# Tuning a minibinder against a Pseudomonas SRPBCC protein

An arginine juts from a helix, with another arginine on either side of it in the sequence and more a turn away. This cluster of positive charge belongs to our target, a ligand-binding SRPBCC domain-containing protein from Pseudomonas.

Target sequence: MTLHLSFTSTLPAEPECVWRWITDVRSLRAEMHPWLWMSLPKGIRNIEDLSFEPGKPLFTSWLWLFGILPIGTSHLTLQSLTPGTGFVEQSPMTGMRRWRHARRIEVVDGGTRVVDDLTIDPILPAVLVEPFLQLFFGSRHRTLRRRAARQAH

The starting minibinder, 92 residues long: EERTYTYEFDEDGNLTLLVIKIVYDDGEERTNIFEFFPLENGLSLKITDIEEGFGPMILIIIFEFDENGNLRIDVYVYDEDDNDKYTFSFDN

Folding the sequences together gives this model.
């Protein structure tokens, strides 16, 4: 069964600032707190700095639930990266037959819209996967909104 | 980034507290505090996320089984601006 999920937030922040948040490794890890912690190779600070071939796995990351329980791996695989606009990853991941995540930003009146689109073919029961993804991406967007609010006075 | 884990247990050996302290390369800190509260038919987990420059975010997850063995999970999320609640039910 394929899951299609979409998450959208309008942030009172400039597009360049939002783009930095969603490509910077420290900021990406902060988005995943407290739900997941993701290991990364040393020296990677920004996904824009990655030299990648579309569809070719770059590296393997360990996934830790709440930062304490190892639940699997993700083999980061970028399909595209358009600076200032968005990226698409389709990464082999534990418990998933397919994991496709497209994230983009759009300039809107008064700020920046962030859109996350997921296309997921879970091996795990969909009744468990969908609630987790709602919580996880909901939390990621909550973090982005909190950051944007802090940037705005 | 550097991560430090601190655990506390009650007299029966049950985990009651886990503190994860994170120090980033620029010296900024983030702390996650996990508090475990046993219930008659389940568990309550409270997670406090303390990030420098923000008010704390509190996540409360309550796992309970009813008399038929059905699982209910309630998730409460609190921060400086918002309160959210999510409920999930799973039949046995």
């Amino acid at each position: 069964m394929t899951l299609h999920l979409s998450f959208t937030s309008t942030l009172p922040a400039e597009p360049e600032c939002v783009w930095r948040w969603i490509t910077d490794v420290r900021s990406l890890r902060a988005e995943m707190h407290p739900w997941l912690w993701m290991s990364l190779p040393k020296g990677i600070r920004n996904i824009e700095d990655l030299s990648f071939e579309p569809g070719k796995p770059l590296f393997t990351s360990w996934l830790w639930l709440f930062g304490i329980l190892p639940i699997g791996t993700s083999h980061l695989t970028l399909q595209s990266l358009t600076p200032g606009t968005g990226f698409v990853e389709q990464s082999p991941m534990t418990g998933m037959r397919r994991w496709r995540h497209a994230r983009r930003i759009e300039v809107v009146d008064g700020g920046t819209r962030v859109v996350d689109d997921l296309t997921i073919d879970p091996i795990l029961p969909a009744v468990l996967v969908e609630p987790f993804l709602q919580l996880f991406f909901g939390s990621r967007h909550r973090t982005l909104r909190r950051r944007a609010a802090r940037q705005a006075h | 980034e550097e991560r430090t884990y601190t655990y506390e247990f009650d007299e029966d050996g049950n985990l009651t507290l886990l503190v994860i302290k994170i120090v980033y390369d620029d010296g900024e800190e983030r702390t996650n505090i996990f508090e475990f509260f046993p219930l008659e038919n389940g568990l309550s987990l409270k997670i406090t996320d303390i990030e420098e420059g923000f008010g704390p975010m509190i996540l409360i997850i309550i796992f309970e089984f009813d008399e038929n063995g059905n699982l209910r999970i309630d998730v409460y999320v609190y921060d400086e601006d918002d309160n959210d609640k999510y409920t999930f039910s799973f039949d046995n």

All structures and outcomes here are computed, and none comes from an experiment. In each step, a script mutates the template, meaning the best design so far, and the result is compared with it.

## Step 1: N32L + F54D

The binder's Asn32 hydrogen-bonds to target His33, while its loop residue Phe54 rests against target Arg146, Arg147 and Arg150. With leucine and aspartate in their places, the design ranks far worse. No reliable complex emerges. Aspartate may be a poor substitute for a ring lying along the arginines' carbon stems, but the lost hydrogen bond could also be responsible.

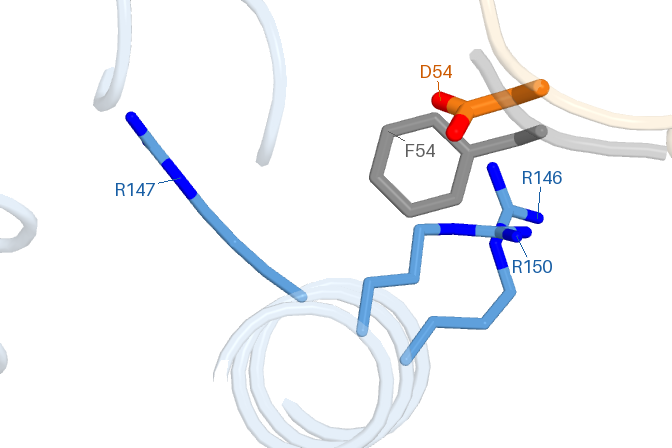
F54D, with the old side chain in gray, the new one in orange, and target Arg146, Arg147 and Arg150 in blue. Only one of the repeated predictions is pictured each time, with dashes for its possible hydrogen bonds; the text counts only contacts that most of the models share.

## Step 2: E1Q + F90Y

Binder Glu1 forms a salt bridge with target Arg29 and a hydrogen bond with Trp37, and binder Phe90 covers target Val127 and Leu128. This pair of mutations is predicted to destabilize the complex severely, leaving the binder's position uncertain. The cause could be the missing charge or a hydroxyl forced onto a greasy patch.

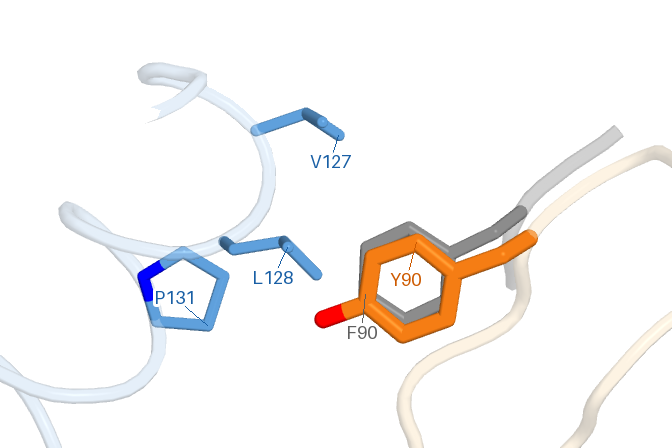
F90Y beside target Val127, Leu128 and Pro131.

## Step 3: F54L

Leucine replaces the binder's Phe54, which lies across target Arg146, Arg147 and Arg150. The design ranks better and becomes the template.

Leu54 keeps only the Arg150 contact. Elsewhere, binder Ile22 reaches target Trp37 and binder Met57 meets target Pro34, while the hydrogen bonds from binder Glu1 and Asn32 disappear. A smaller hydrophobic residue may let the whole sheet settle differently.

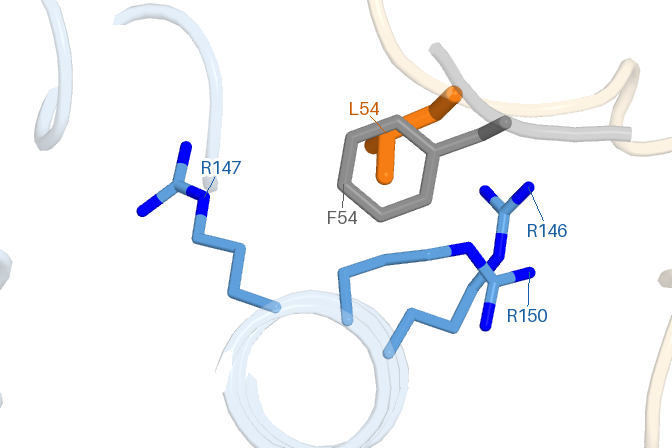
F54L with target Arg146, Arg147 and Arg150.

## Step 4: F90H

Binder Phe90, the ring on target Val127 and Leu128, becomes histidine. The result ranks far worse, with no trustworthy docked structure. Since this mutation stands alone, it suggests that the patch dislikes a polar ring, which would also fit the tyrosine in step 2.

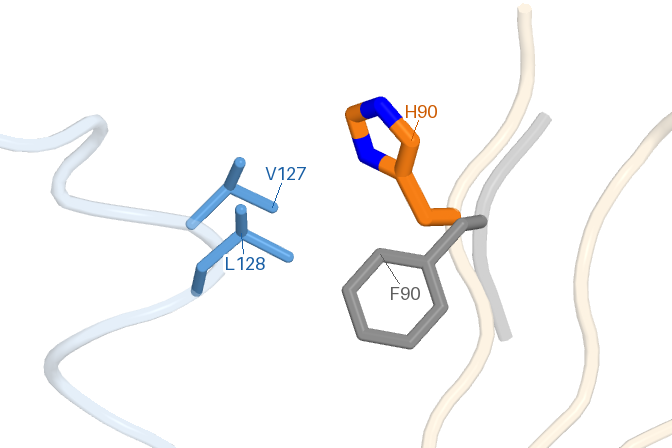
F90H next to target Val127 and Leu128.

## Step 5: N83Y

The binder's Asn83 only grazes target Arg142. Tyrosine here is predicted to destabilize the complex greatly. The new ring hardly engages Arg142 either, while binder Ile22 leaves target Trp37 and binder Glu80 loses its salt bridge to target Arg146. Other contacts form, so the size of the penalty has no clear explanation.

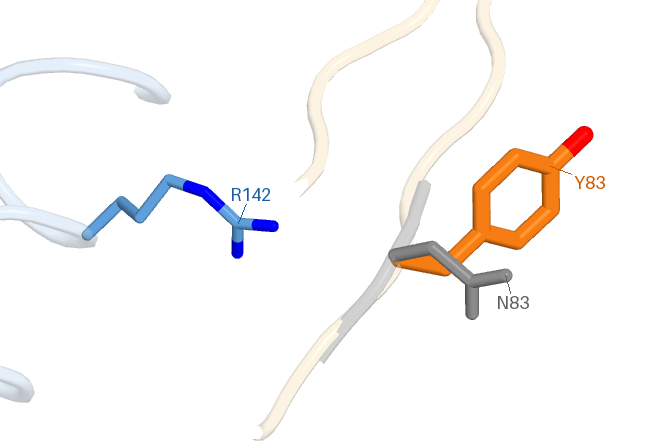
N83Y near target Arg142.

## Step 6: E1S + L59F + E80L

Binder Glu1 and Glu80 pair with target Arg29 and Arg146, respectively, and binder Leu59 sits on target Trp35. The triple mutant ranks worse. Phe59 touches both Pro34 and Trp35 on the target, but Ser1 and Leu80 find no lasting partner. The extra packing may not repay the loss of two acids.

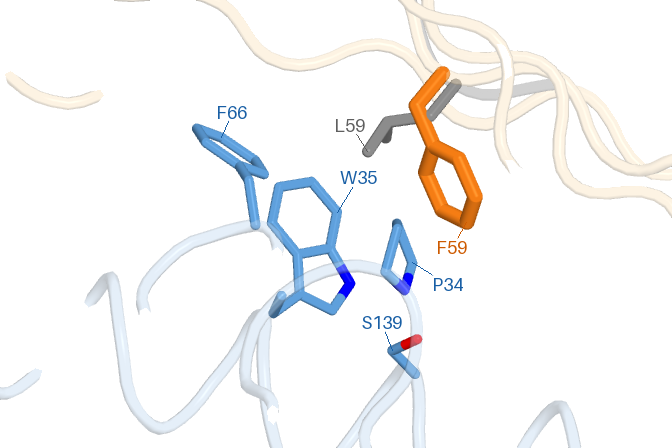
L59F among target Pro34, Trp35, Phe66 and Ser139.

## Step 7: D79E + D84Q

The binder's Asp79 bridges target Arg142 and Arg146, and its Asp84 also pairs with Arg142. Lengthening the first acid and neutralizing the second gives a design that ranks far worse. It cannot be placed on the target with confidence. A disrupted charge network is plausible, though neither mutation can be singled out.

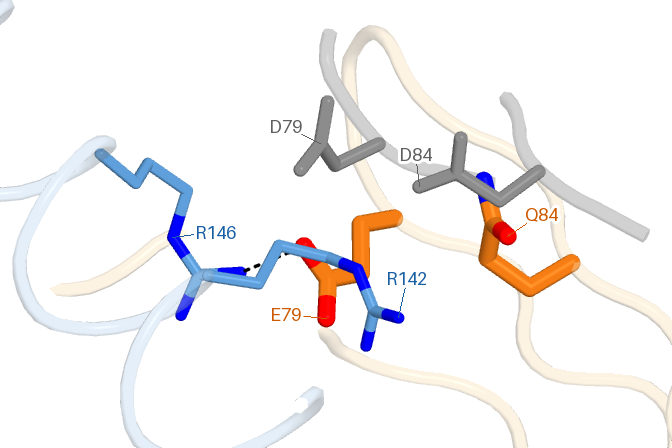
D79E + D84Q with target Arg142 and Arg146.

## Step 8: E51Q + D81F + K85H

Binder Glu51 brushes target Ala30, binder Asp81 skims target Ala149, and binder Lys85 has no steady partner. Together, these mutations are predicted to stabilize the complex, and all three join the template.

Phe81 now lies against target Arg146, Ala149 and Arg150, Gln51 settles onto Ala30, and His85 stays out of contact. Binder Asp26 and Glu28 also gain salt bridges to target Arg29, as binder Glu1 loses its own. A ring covering alanine and arginine stems is an appealing explanation, but the credit belongs to the set.

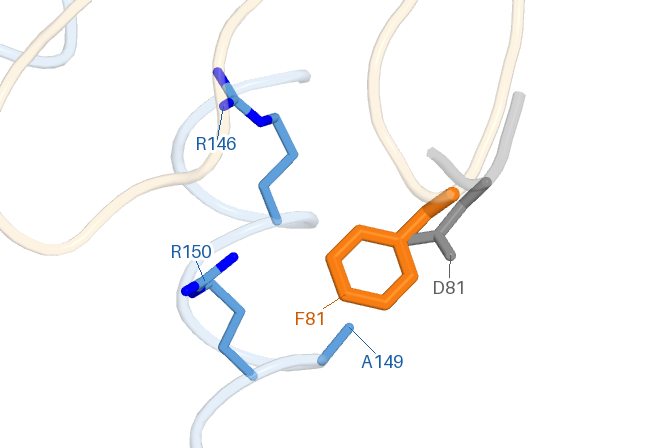
D81F beside target Arg146, Ala149 and Arg150.

## Step 9: L54F

Binder Leu54, now touching target Arg146 and Arg147, reverts to phenylalanine. The reversion ranks far worse. The ring adds target Arg150 to those contacts, yet binder Ile20 and Ile22 both come away from target Trp37. Echoing step 3, this suggests that bulk in the loop compromises packing elsewhere.

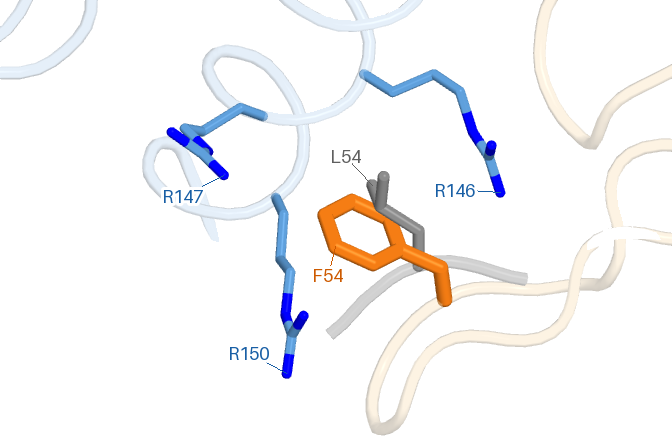
L54F with target Arg146, Arg147 and Arg150, the old binder overlaid on the new pose.

## Step 10: F34L + D79N

Binder Phe34 contacts target Phe66 and Ile68, and binder Asp79 holds target Arg142 and Arg146. Swapping in leucine and asparagine is predicted to destabilize the complex sharply. Leu34 scarcely reaches Ile68, Asn79 has no stable contact, and binder Leu18 also slips off Ile68. Lost charge and lost hydrophobic coverage may both contribute.

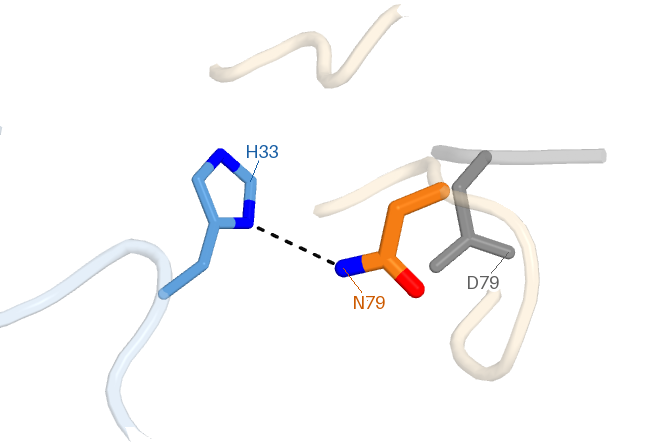
D79N and target His33, with the old binder superimposed on the new pose.

## Step 11: D79Q + E80F + F88W

Between them, binder Asp79 and Glu80 form salt bridges to target Arg142, Arg146 and Arg150, while binder Phe88 rests on target Pro131 and Leu135. This variant ranks far worse and yields no dependable pose. Removing neighboring acids opposite the arginines is a likely cost, and tryptophan might also crowd its site.

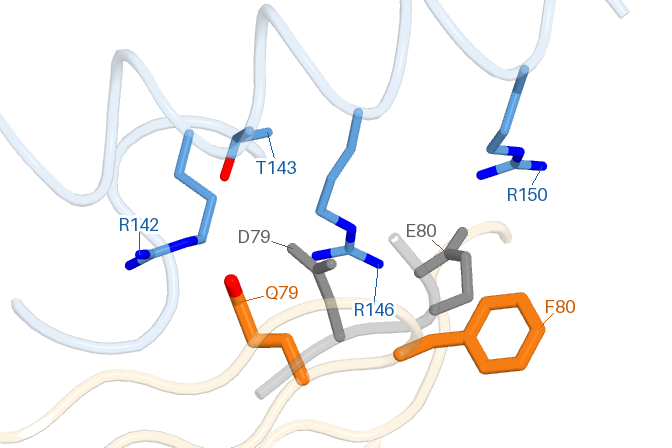
D79Q + E80F with target Arg142, Thr143, Arg146 and Arg150.

## Step 12: Q51L + F81Q + D84N

In the template, Gln51 touches target Ala30, Phe81 covers target Arg146, Ala149 and Arg150, and Asp84 pairs with target Arg142. With all three mutated, the design ranks far worse.

Leu51 shifts to target His33, Gln81 makes only glancing contact with Arg150, and Asn84 holds Arg142 by a hydrogen bond in place of a salt bridge. A looser grip on the arginine-rich helix could account for the drop.

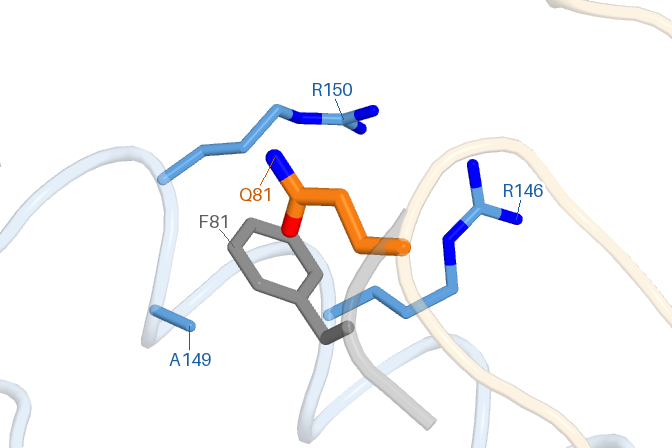
F81Q near target Arg146, Ala149 and Arg150.

## Step 13: I22L + G27E + F88Y

Binder Ile22 leans on target Trp37, binder Gly27 just reaches target Arg26, and binder Phe88 meets target Pro131 and Leu135. The mutant ranks about the same, so the template is unchanged.

Leu22 and Tyr88 preserve the old packing, Glu27 finds no steady partner, and the salt bridges to target Arg29 lapse. The two conservative swaps appear tolerated, although opposing effects could be cancelling.

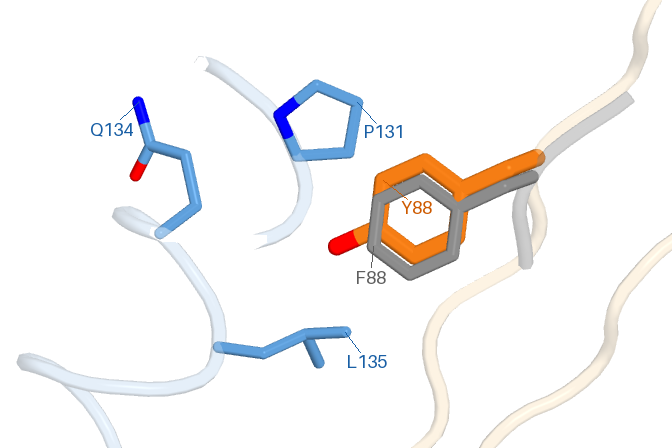
F88Y alongside target Pro131, Gln134 and Leu135.

## Step 14: D26R + M57F

The binder's Asp26 pairs with the target's Arg26 and Arg29, and binder Met57 touches target Pro34. These mutations are predicted to destabilize the complex heavily, and no convincing arrangement is found. An arginine facing two others should be repelled, and a rigid ring may not fit where flexible methionine does.

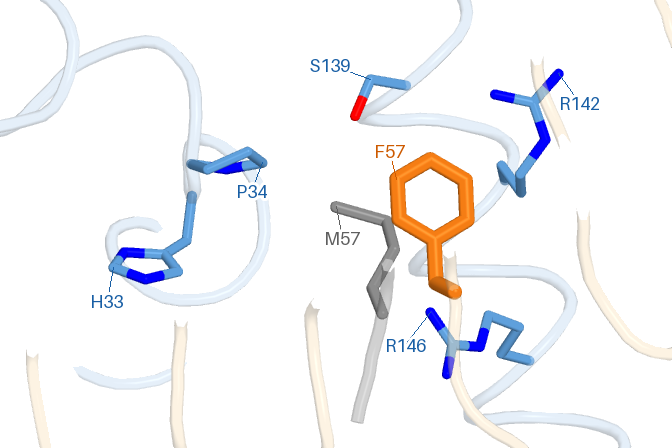
M57F amid target His33, Pro34, Ser139, Arg142 and Arg146.

## Step 15: R30Y + N83S

Binder Arg30 lies against target Arg29 and His33, hydrogen-bonding to His33 and the backbone of target Arg26. Binder Asn83 sits at the fringe of target Arg142. The double mutant ranks better, and both mutations are carried forward.

Tyr30 nestles against target Ala30 and His33 and hydrogen-bonds to the Ala30 backbone, while Ser83 remains peripheral. Binder Met57 also gains contact with target Arg142 and Arg146. Tyrosine plausibly offers packing and hydrogen bonding without bringing positive charge to a positive surface, though serine may contribute too.

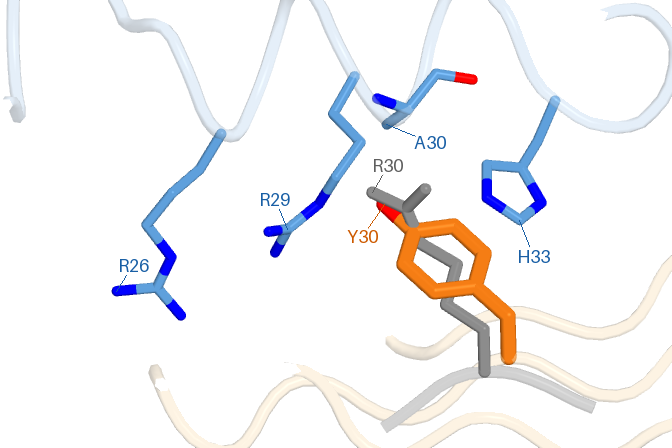
R30Y with target Arg26, Arg29, Ala30 and His33.

## Step 16: D79E + F81L + F88I

Binder Asp79 bridges target Arg142 and Arg146. The binder's Phe81 covers target Arg146, Ala149 and Arg150, and its Phe88 covers target Pro131 and Leu135. The combination is predicted to destabilize the complex and is not kept.

Glu79 retains both salt bridges, but Leu81 loses Arg150 and Ile88 loses Leu135. The smaller side chains may cover too little, and the longer acid could carry its own cost.

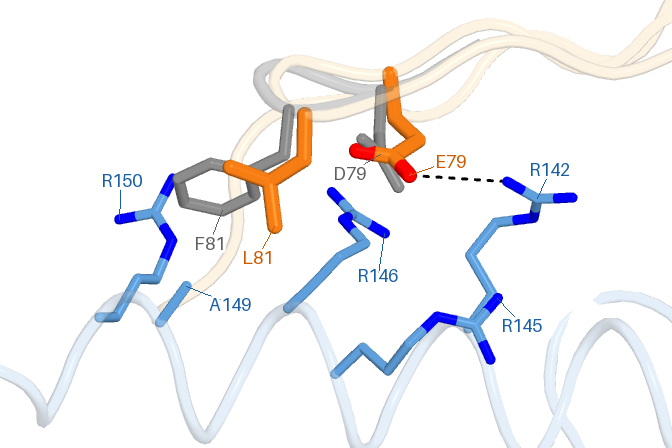
D79E + F81L beside target Arg142, Arg145, Arg146, Ala149 and Arg150.

## The resulting design: R30Y + E51Q + F54L + D81F + N83S + K85H

The best design comes from step 15. It ranks far better than the start, and its interface is predicted with confidence.

Its sequence: EERTYTYEFDEDGNLTLLVIKIVYDDGEEYTNIFEFFPLENGLSLKITDIQEGLGPMILIIIFEFDENGNLRIDVYVYDEFDSDHYTFSFDN

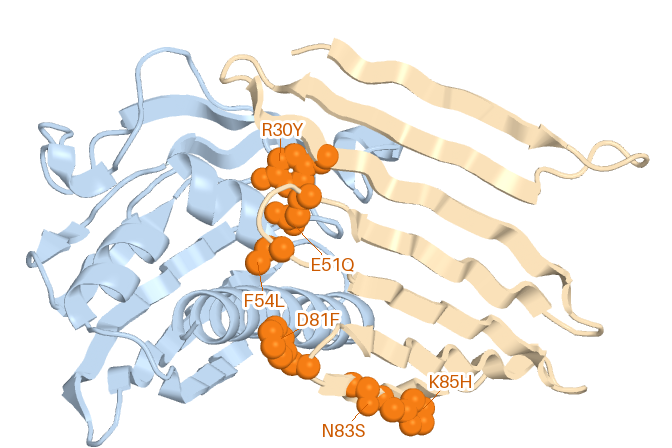
The whole final complex, with the target in pale blue, the binder in pale orange and the mutated side chains as orange spheres.

## What this target wants from a binder

The predictions favor acids opposite the target's arginines. Binder Asp79, Glu80 and Asp84 serve target Arg142, Arg146 and Arg150, while binder Asp26 and Glu28 serve target Arg26 and Arg29. Every variant that replaces the acid at 26, 79, 80 or 84 ranks lower, though always alongside other mutations.

They also favor uncharged packing beside those charges, with size matched to position. On the binder, that means leucine over phenylalanine at 54 and, on evidence from combined mutations, phenylalanine at 81 and tyrosine at 30.

Hydrophobic contacts carry much of the remaining modelled interface: binder Ile20 and Ile22 on target Trp37, binder Phe34 on target Phe66 and Ile68, and binder Leu59 on target Trp35. An aromatic ring at binder position 88 and phenylalanine at 90 suit the target's helical patch from Val127 to Leu135.

The predictions argue against a polar ring at binder position 90, tyrosine at 83, and probably positive charge facing the arginines. They also caution against judging a mutation by its own contacts, since a side chain can touch more of the target while the design as a whole ranks worse.